# Mutating a minibinder against adenylate kinase

The target is adenylate kinase from Candidatus Wolfebacteria: MIAIIIYGPPGAGKGTQAQLLADKLNLIHFDTGRYIRDLIYNSKLKNDKIILQERKLNESGQLNTPSWVFKIISDKINEIDRLKKSVVLSGSPRTMIEAFGDKNKKGLPAGRQGLFEILEKNYGKKNIYIFVLNLSEKESVERNSRRLICSQCRLPVLAKVLKSQNFEIKNCLFCGGKLIKRFDDAKKEIIARRFKEYQNQTVPIVKELEKRKYKVIKINAASMPFQIHQKIISWLTPLEV

The starting binder has 73 residues: MTALELVEEYKRQGYRRLARLVAKFVEKNGDGFVNRVAEVVTGTDKTYADLSDSEKEEVVKISMSILIEYRAR

Predicted structure:
């Protein structure tokens, strides 16, 4: 059993790659932030006192209670391990504290424990793989702010990545409708800010993982999604035919 | 109907979610999706049925990227 973490800036395809791996290798795709939100907004838990407390904290912009967060994440990872399932996380943990916790300060109770402590306990360090999708800020902004969409079904088309690989698209690949150009200059600033957040908060995690001797593999994300996927697979399941 | 070849290829490779998605496109539009991808791969009006084995292999790979982008919506 293995645990996979996929890091990369906005537009690098972290979720895409996690979903492909989950399908191919029968993994569970787990996102800690989404899991917390699913719990606190679950209508079946609307009368649970702890859930109501955590919802109020979340909605007021405060951090969720560290002991509760650690418990629900540990319980979920332990559940996945009991099912004999491997796991893939995309873009989580996002910060040093989320990754490694805030432990062993002098004379203070331990703070939040880190996600990598949980993963090591359940999978073993040698079975944890970290893939870092490399993408420039320019490409990240362009992929997220400039696109073709179908005039008929409104779905976006992977035209920019295909064009950069010398493929030309004439019509919507899904329904055959006419393509229209969509430019979202306001989104450019949002994506640039998210890229800087990634650089400031998440890249230090990668450096720390390298120092701790985790398997950190860097992948060029300028390629087509299938090429990135094949490269990740080659690190996980090398085959001799 | 040649689009079913793509469905079976994804099943063989273990991509069951992609296979189901292609099957939905086949149900709705027949060979429309695979023929549009064939046009992208070759830069010509060739249909999927007219492709060489190597060109069909490229359609399998390119379609994967397109289908994943569709699902990410």
């Amino acid at each position: 059993m293995i645990a996979i973490i996929i890091y990369g800036p906005p537009g690098a395809g972290k979720g895409t790659q996690a979903q492909l791996l989950a399908d191919k290798l029968n993994l569970i795709h787990f996102d800690t932030g989404r899991y917390i939100r699913d719990l606190i907004y679950n209508s079946k838990l609307k009368n649970d006192k702890i859930i109501l407390q955590e919802r109020k904290l979340n909605e007021s912009g405060q951090l969720n209670t560290p002991s509760w967060v650690f418990k629900i994440i540990s319980d979920k990872i332990n559940e996945i391990d009991r099912l004999k399932k491997s796991v893939v996380l995309s873009g989580s943990p996002r910060t040093m504290i989320e990754a490694f916790g805030d432990k062993n300060k002098k004379g203070l109770p331990a703070g939040r424990q880190g996600l990598f402590e949980i993963l090591e306990k359940n999978y073993g360090k040698k079975n944890i793989y970290i893939f870092v999708l490399n993408l420039s800020e320019k490409e990240s902004v362009e992929r997220n702010s400039r696109r073709l969409i179908c005039s008929q079904c409104r779905l976006p088309v992977l035209a920019k990545v295909l064009k950069s690989q010398n493929f030309e698209i004439k019509n919507c690949l899904f329904c055959g409708g006419k393509l229209i150009k969509r430019f979202d200059d306001a989104k450019k600033e949002i994506i640039a800010r998210r890229f800087k957040e990634y650089q400031n908060q998440t890249v230090p995690i990668v450096k720390e993982l390298e120092k701790r001797k985790y398997k950190v593999i860097k992948i060029n994300a300028a390629s087509m999604p299938f090429q990135i996927h094949q490269k990740i697979i080659s690190w996980l399941t090398p085959l001799e035919v | 109907m040649t689009a079913l070849e793509l469905v079976e290829e994804y099943k063989r490779q273990g991509y069951r979610r992609l296979a189901r998605l292609v099957a939905k496109f086949v149900e709705k539009n027949g060979d429309g999706f695979v023929n549009r991808v064939a046009e992208v791969v070759t830069g010509t009006d060739k249909t999927y049925a007219d492709l060489s084995d190597s060109e069909k292999e490229e359609v399998v790979k390119i379609s994967m990227s397109i289908l994943i982008e569709y699902r990410a919506r």

The site combines target helices bearing Leu20, Asp23, Phe226 and His229 with loops bearing Leu158, Phe167, Leu173 and Phe174. All structures and binding outcomes here are computed, and none has been measured. Each design mutates the best binder so far, called the parent sequence, and is compared with it.

## Design 1: Y15R, E39F

Binder Tyr15, in a loop, packs against target Leu20, Lys24 and His229 and hydrogen-bonds to His229. Binder Glu39 has no steady contact. The design is predicted to bind far worse, and no reliable complex emerges. Arginine may be a poor replacement for a ring in this partly hydrophobic spot, though E39F could also contribute.

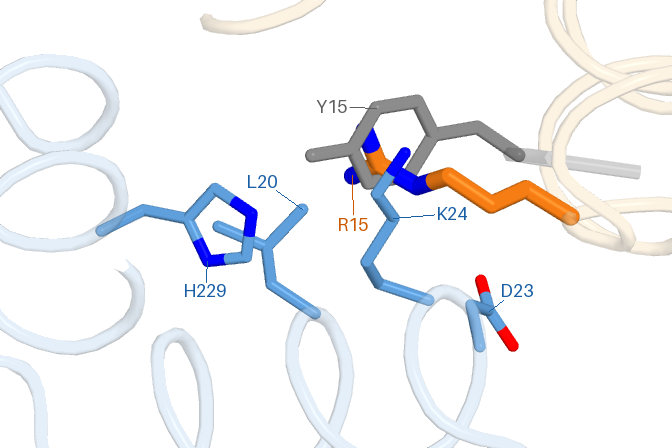
Y15R overlaid on the parent's pose near target Leu20, Lys24 and His229, with the old side chain gray, the new one orange and the target blue. Throughout, dashed lines are the polar contacts of just the one model drawn; the text counts only contacts that most of the models share.

## Design 2: F25Y, R36K, E69V

Binder Phe25 touches target Phe174, and binder Glu69 touches target Leu158. Arg36, in binder helix 3, hydrogen-bonds to the backbone of target Cys172, Leu173 and Phe174. These mutations are expected to reduce affinity. The binder's placement becomes uncertain, perhaps because lysine cannot reproduce arginine's spread of hydrogen-bond donors.

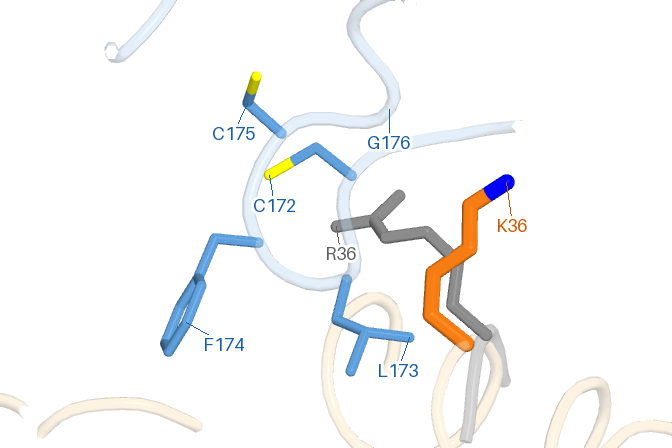
R36K beside the target loop from Cys172 to Gly176.

## Design 3: L18I, G43K

Leu18, in binder helix 2, only grazes target Leu20 and Asp23, while the binder's loop residue Gly43 has no steady partner. This pair is predicted to be helpful and enters the parent sequence. Ile18 packs against target Gln19, Leu20 and Asp23, with a backbone hydrogen bond to Asp23, and Lys43 reaches target Phe167. Either mutation's added packing could explain the gain.

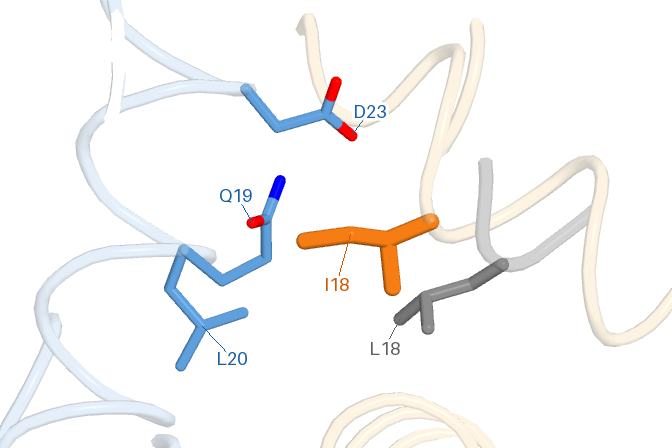
L18I with target Gln19, Leu20 and Asp23.

## Design 4: R16L, E69S

Binder Arg16 brushes target Asp23, and Glu69, in binder helix 4, rests on target Leu158. The result is expected to be a weaker binder. Both replacements keep those contacts, but binder Ile18 loses its packing on the target helix, suggesting an indirect cost.

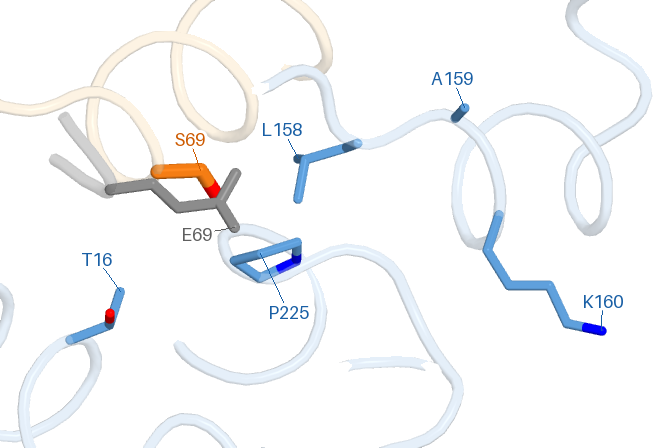
E69S near target Leu158, Ala159 and Lys160.

## Design 5: F25E

Phe25, in binder helix 2, lies against target Phe174. Glutamate here is expected to enhance affinity greatly, and it is carried forward. Glu25 still touches Phe174, and binder Val37 gains contact with target Leu173. The ring appears dispensable, but these contacts do not explain so large a gain.

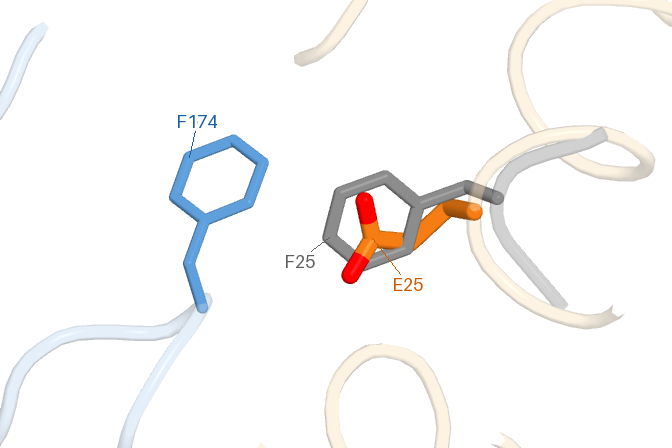
F25E next to target Phe174.

## Design 6: R17E

Arg17, in binder helix 2, forms a salt bridge and a backbone hydrogen bond with target Asp23. Reversing its charge is predicted to be harmless but no better, so the parent sequence stands. Glu17 keeps the backbone bond and packs on Asp23, which suggests that the salt bridge contributes little.

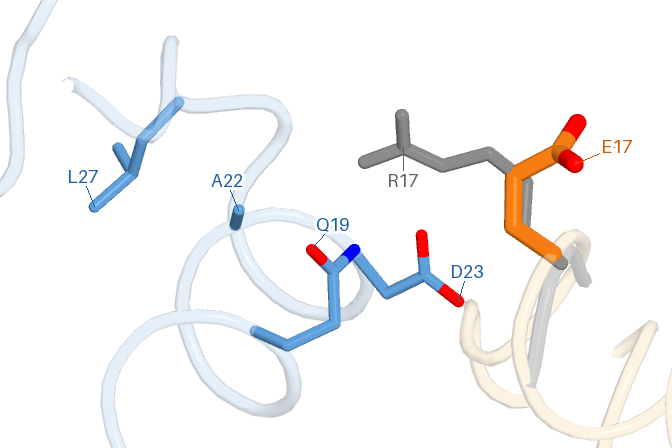
R17E near target Gln19 and Asp23.

## Design 7: R17K, V40L, I62Q

Binder Arg17 pairs with target Asp23, binder Val40 packs on target Phe167 and Ile169, and binder Ile62 contacts target Leu162 and Met224. Together the mutations are expected to reduce affinity sharply. The binder shifts position. Leu40 keeps valine's partners, but Lys17 only packs on Asp23, and Gln62 merely skims target Gln165 and Met224. A polar amide probably suits that hydrophobic patch poorly.

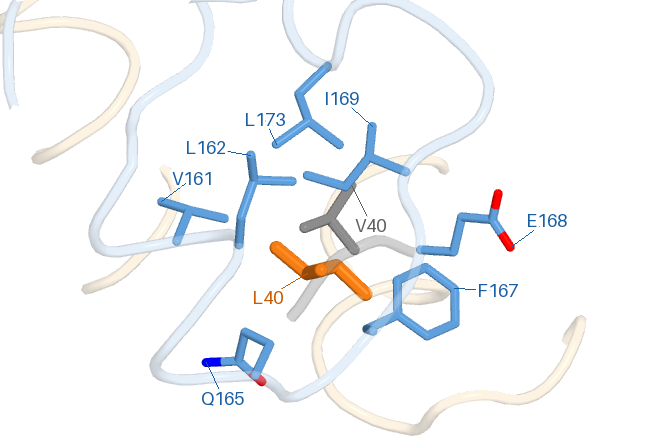
V40L among target Leu162, Phe167 and Ile169.

## Design 8: F33M

Phe33, in binder helix 3, sits against target Leu173 and Phe174. With methionine, the design is predicted to bind much worse. Met33 touches only Phe174, and the distant binder residues Tyr15, Arg17 and Ile18 also lose contacts. The broad, rigid ring likely seats the binder in a way that a flexible chain cannot.

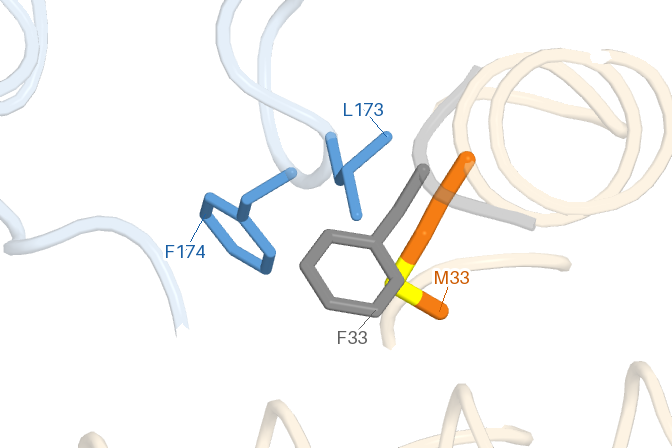
F33M with target Leu173 and Phe174.

## Design 9: Q13W, V40N, Y70V

Binder Gln13 makes a backbone hydrogen bond with target Lys24, and binder Val40 touches target Phe167 and Ile169. Binder Tyr70 packs on target Pro156, Leu158 and Phe174, hydrogen-bonding to the backbone of Pro156 and Leu158. This design is expected to be a far weaker binder. Trp13 and Asn40 keep their partners, while Val70 retains only Phe174. Placing polar asparagine against hydrophobic side chains may account for part of the cost.

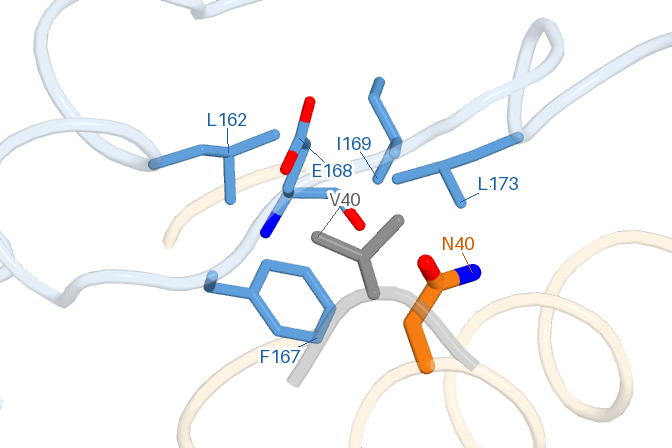
V40N facing target Phe167 and Ile169.

## Design 10: R17K, I62Q

In the parent sequence, Arg17 binds target Asp23 and Ile62 packs on target Leu162 and Met224. Even without V40L, these mutations are predicted to be very harmful. Lys17 keeps the backbone bond but forms no salt bridge, and Gln62 loses Leu162. Since position 17 tolerates glutamate, I62Q is the likelier cause, although it is not tested alone.

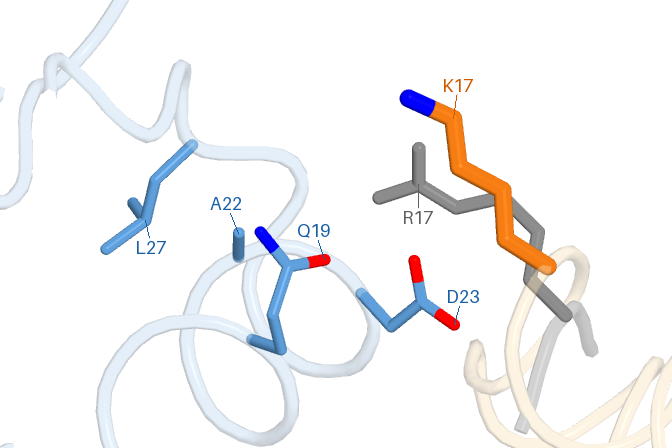
R17K beside target Gln19 and Asp23.

## Design 11: G14A, E58R, E69R

Binder Gly14 lightly touches target Asp23 and Lys24, and binder Glu58 grazes target Met224. Binder Glu69 now packs along target Leu158, Ala159 and Lys160, hydrogen-bonding to the Lys160 backbone. The combination is predicted to bind far worse and gives no dependable pose. Arginine may be unwelcome beside positively charged Lys160, or the binder's loop may need glycine's flexibility.

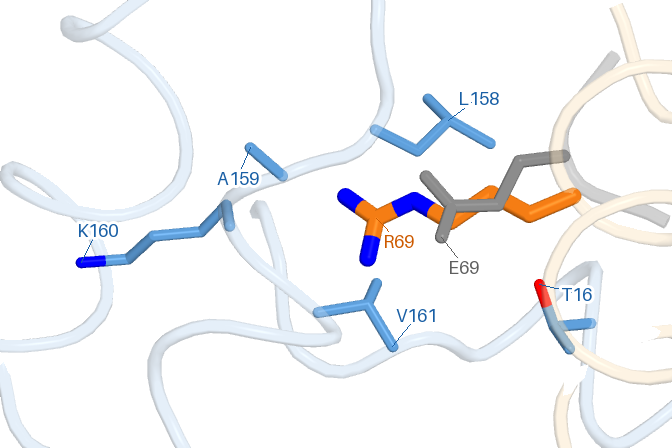
E69R near target Leu158, Ala159 and Lys160.

## Design 12: Y15R, R17L, A72P

Binder Tyr15 lies among target Leu20, Lys24, Phe226 and His229. Binder Arg17 pairs with target Asp23, and binder Ala72 barely reaches target Arg34. These changes are expected to reduce affinity severely. As with the earlier Y15R design, no convincing complex forms, which points toward the tyrosine, though proline could also disturb the end of binder helix 4.

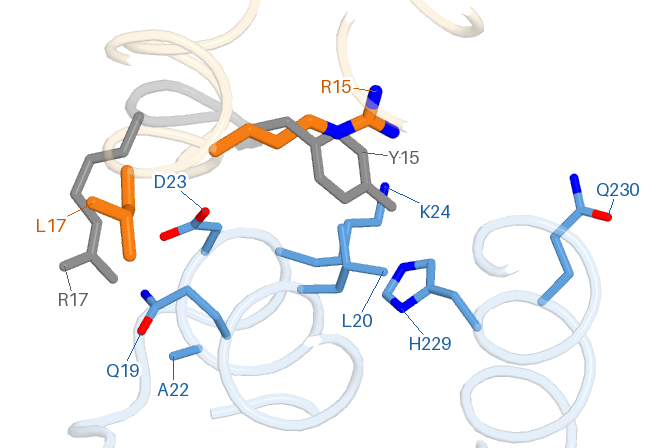
Y15R and R17L near target Leu20, Asp23, Lys24 and His229.

## Design 13: R17A, Y70D

Binder Arg17 contacts target Asp23, while binder Tyr70 spans target Pro156, Leu158 and Phe174. The design is expected to be a weaker binder. Ala17 keeps only the backbone bond. Asp70 hydrogen-bonds to the backbone of target Leu158 and Ala159 but leaves Pro156, and binder Glu25, Val37 and Val40 each lose packing. The new bonds apparently do not compensate.

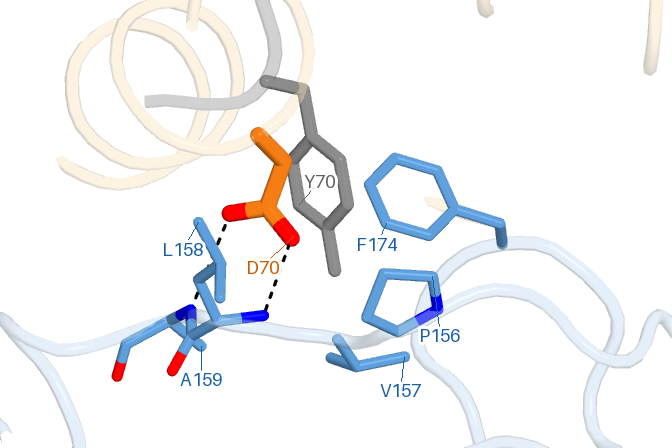
Y70D with target Pro156, Leu158, Ala159 and Phe174.

## Design 14: Y70R, R71K

Binder Tyr70 packs and hydrogen-bonds along the target loop at Pro156 and Leu158, whereas binder Arg71 skims target Gln19 and Arg34. Much worse binding is predicted. Arg70 touches only target Phe174, and Lys71 has no steady contact. Giving up the tyrosine's interactions with nothing in return may be responsible.

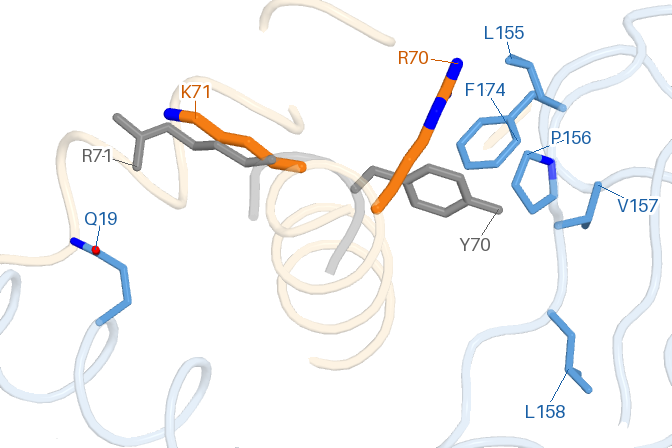
Y70R and R71K with target Gln19, Pro156, Leu158 and Phe174.

## Design 15: K61E

Lys61, in binder helix 4, packs on target Phe226. The mutation is expected to leave affinity about the same and is not retained. Glu61 makes the same contact, which probably depends on the side chain's carbon atoms more than its charge.

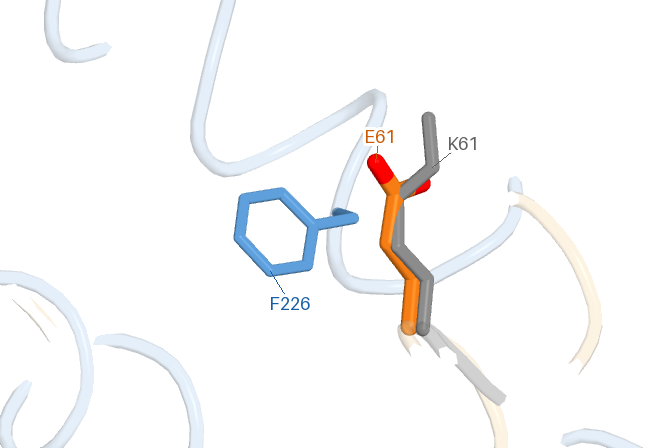
K61E against target Phe226.

## Design 16: F33I, E69M

Binder Phe33 covers target Leu173 and Phe174, and binder Glu69 runs along target Leu158 to Lys160. This pair is predicted to be strongly harmful. Ile33 loses Leu173, as methionine did. Met69 packs on target Leu158 and Pro225 but lacks the hydrogen bond to Lys160. Hydrophobicity alone seems insufficient, although the two effects cannot be separated.

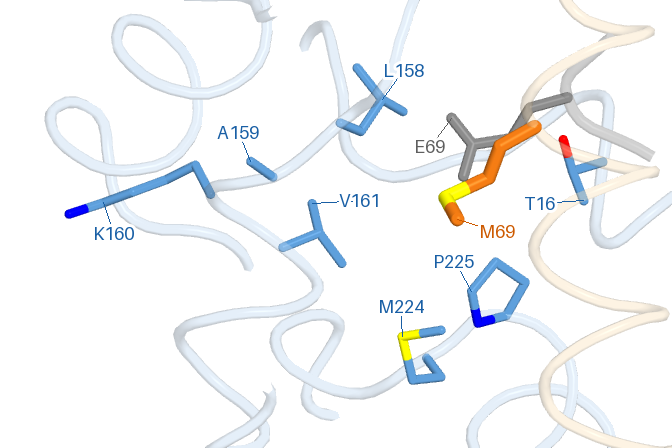
E69M near target Leu158, Lys160 and Pro225.

## Design 17: R16K, F33N, A72T

Binder Arg16 and Ala72 make only glancing contact with target Asp23 and Arg34, respectively, while binder Phe33 packs on target Leu173 and Phe174. The outcome is expected to be a much weaker binder, and no trustworthy pose is found. Given the other mutations at position 33, replacing its ring with a small polar group is the most plausible cause.

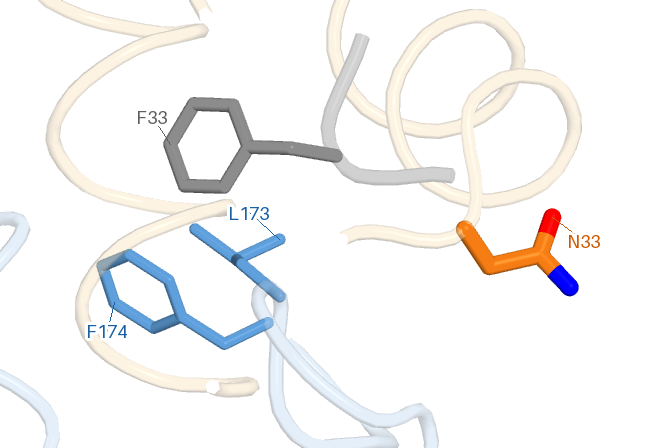
F33N overlaid on the parent's pose beside target Leu173 and Phe174.

## Design 18: V40L, S65I, Y70K

Binder Val40 contacts target Phe167 and Ile169. In binder helix 4, Ser65 touches only target Pro225, and Tyr70 engages target Pro156, Leu158 and Phe174. These mutations are expected to enhance affinity, and all are kept. Leu40 preserves valine's contacts, and Lys70 retains only Phe174. Ile65, however, reaches target Thr16, Leu20, Leu162, Pro225 and Phe226. Filling this largely hydrophobic pocket probably outweighs the loss of tyrosine, though no design isolates S65I.

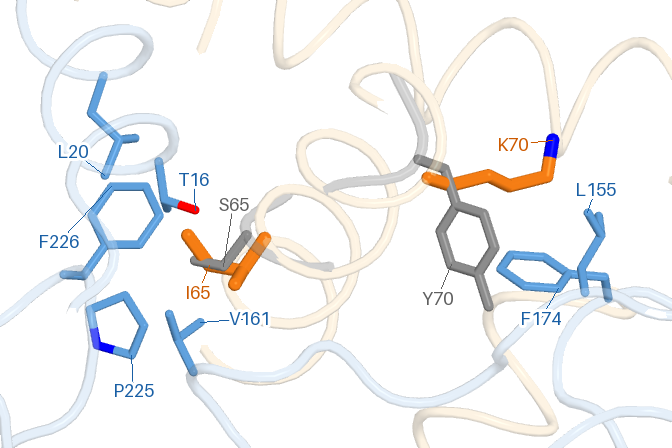
S65I and Y70K with target Thr16, Leu20, Phe174, Pro225 and Phe226.

## What the target favors

Design 18 is the best overall and is predicted to bind far better than the starting binder. It carries L18I, F25E, V40L, G43K, S65I and Y70K: MTALELVEEYKRQGYRRIARLVAKEVEKNGDGFVNRVAELVTKTDKTYADLSDSEKEEVVKISMIILIEKRAR

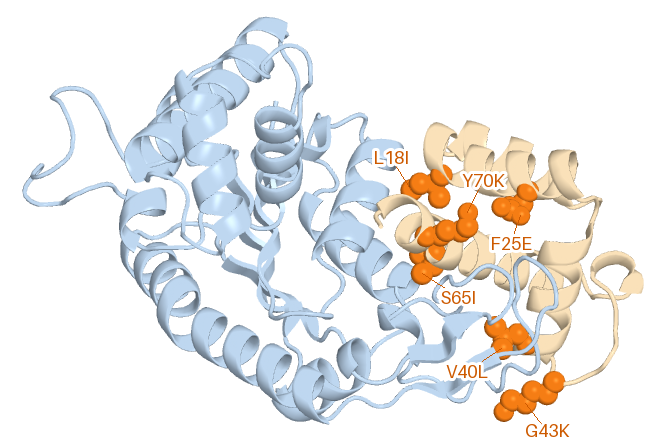
The final complex, with the target pale blue, the binder pale orange and the mutated side chains as orange spheres.

The predictions favor a binder that packs against both the target's helices and its loops. On the helical side, they favor binder Tyr15 against target Leu20 and His229, Ile18 beside target Gln19 and Asp23, and a branched hydrophobic residue at 65 near target Pro225 and Phe226. Toward the loops, they favor an aromatic ring at binder position 33 on target Leu173 and Phe174, and aliphatic residues at 40 and 62 near target Phe167 and Met224. Binder Arg36 and Glu69 appear worth keeping for their hydrogen bonds to the target backbone. Glutamate is strongly preferred over phenylalanine at binder position 25, while charge seems to matter little at 17 and 61.

The changes to avoid are arginine at binder position 15, loss of the ring at 33, polar residues at 40 or 62, and removal of Tyr70 without new packing elsewhere. Of these, only the warning at 33 rests on a mutation tested alone.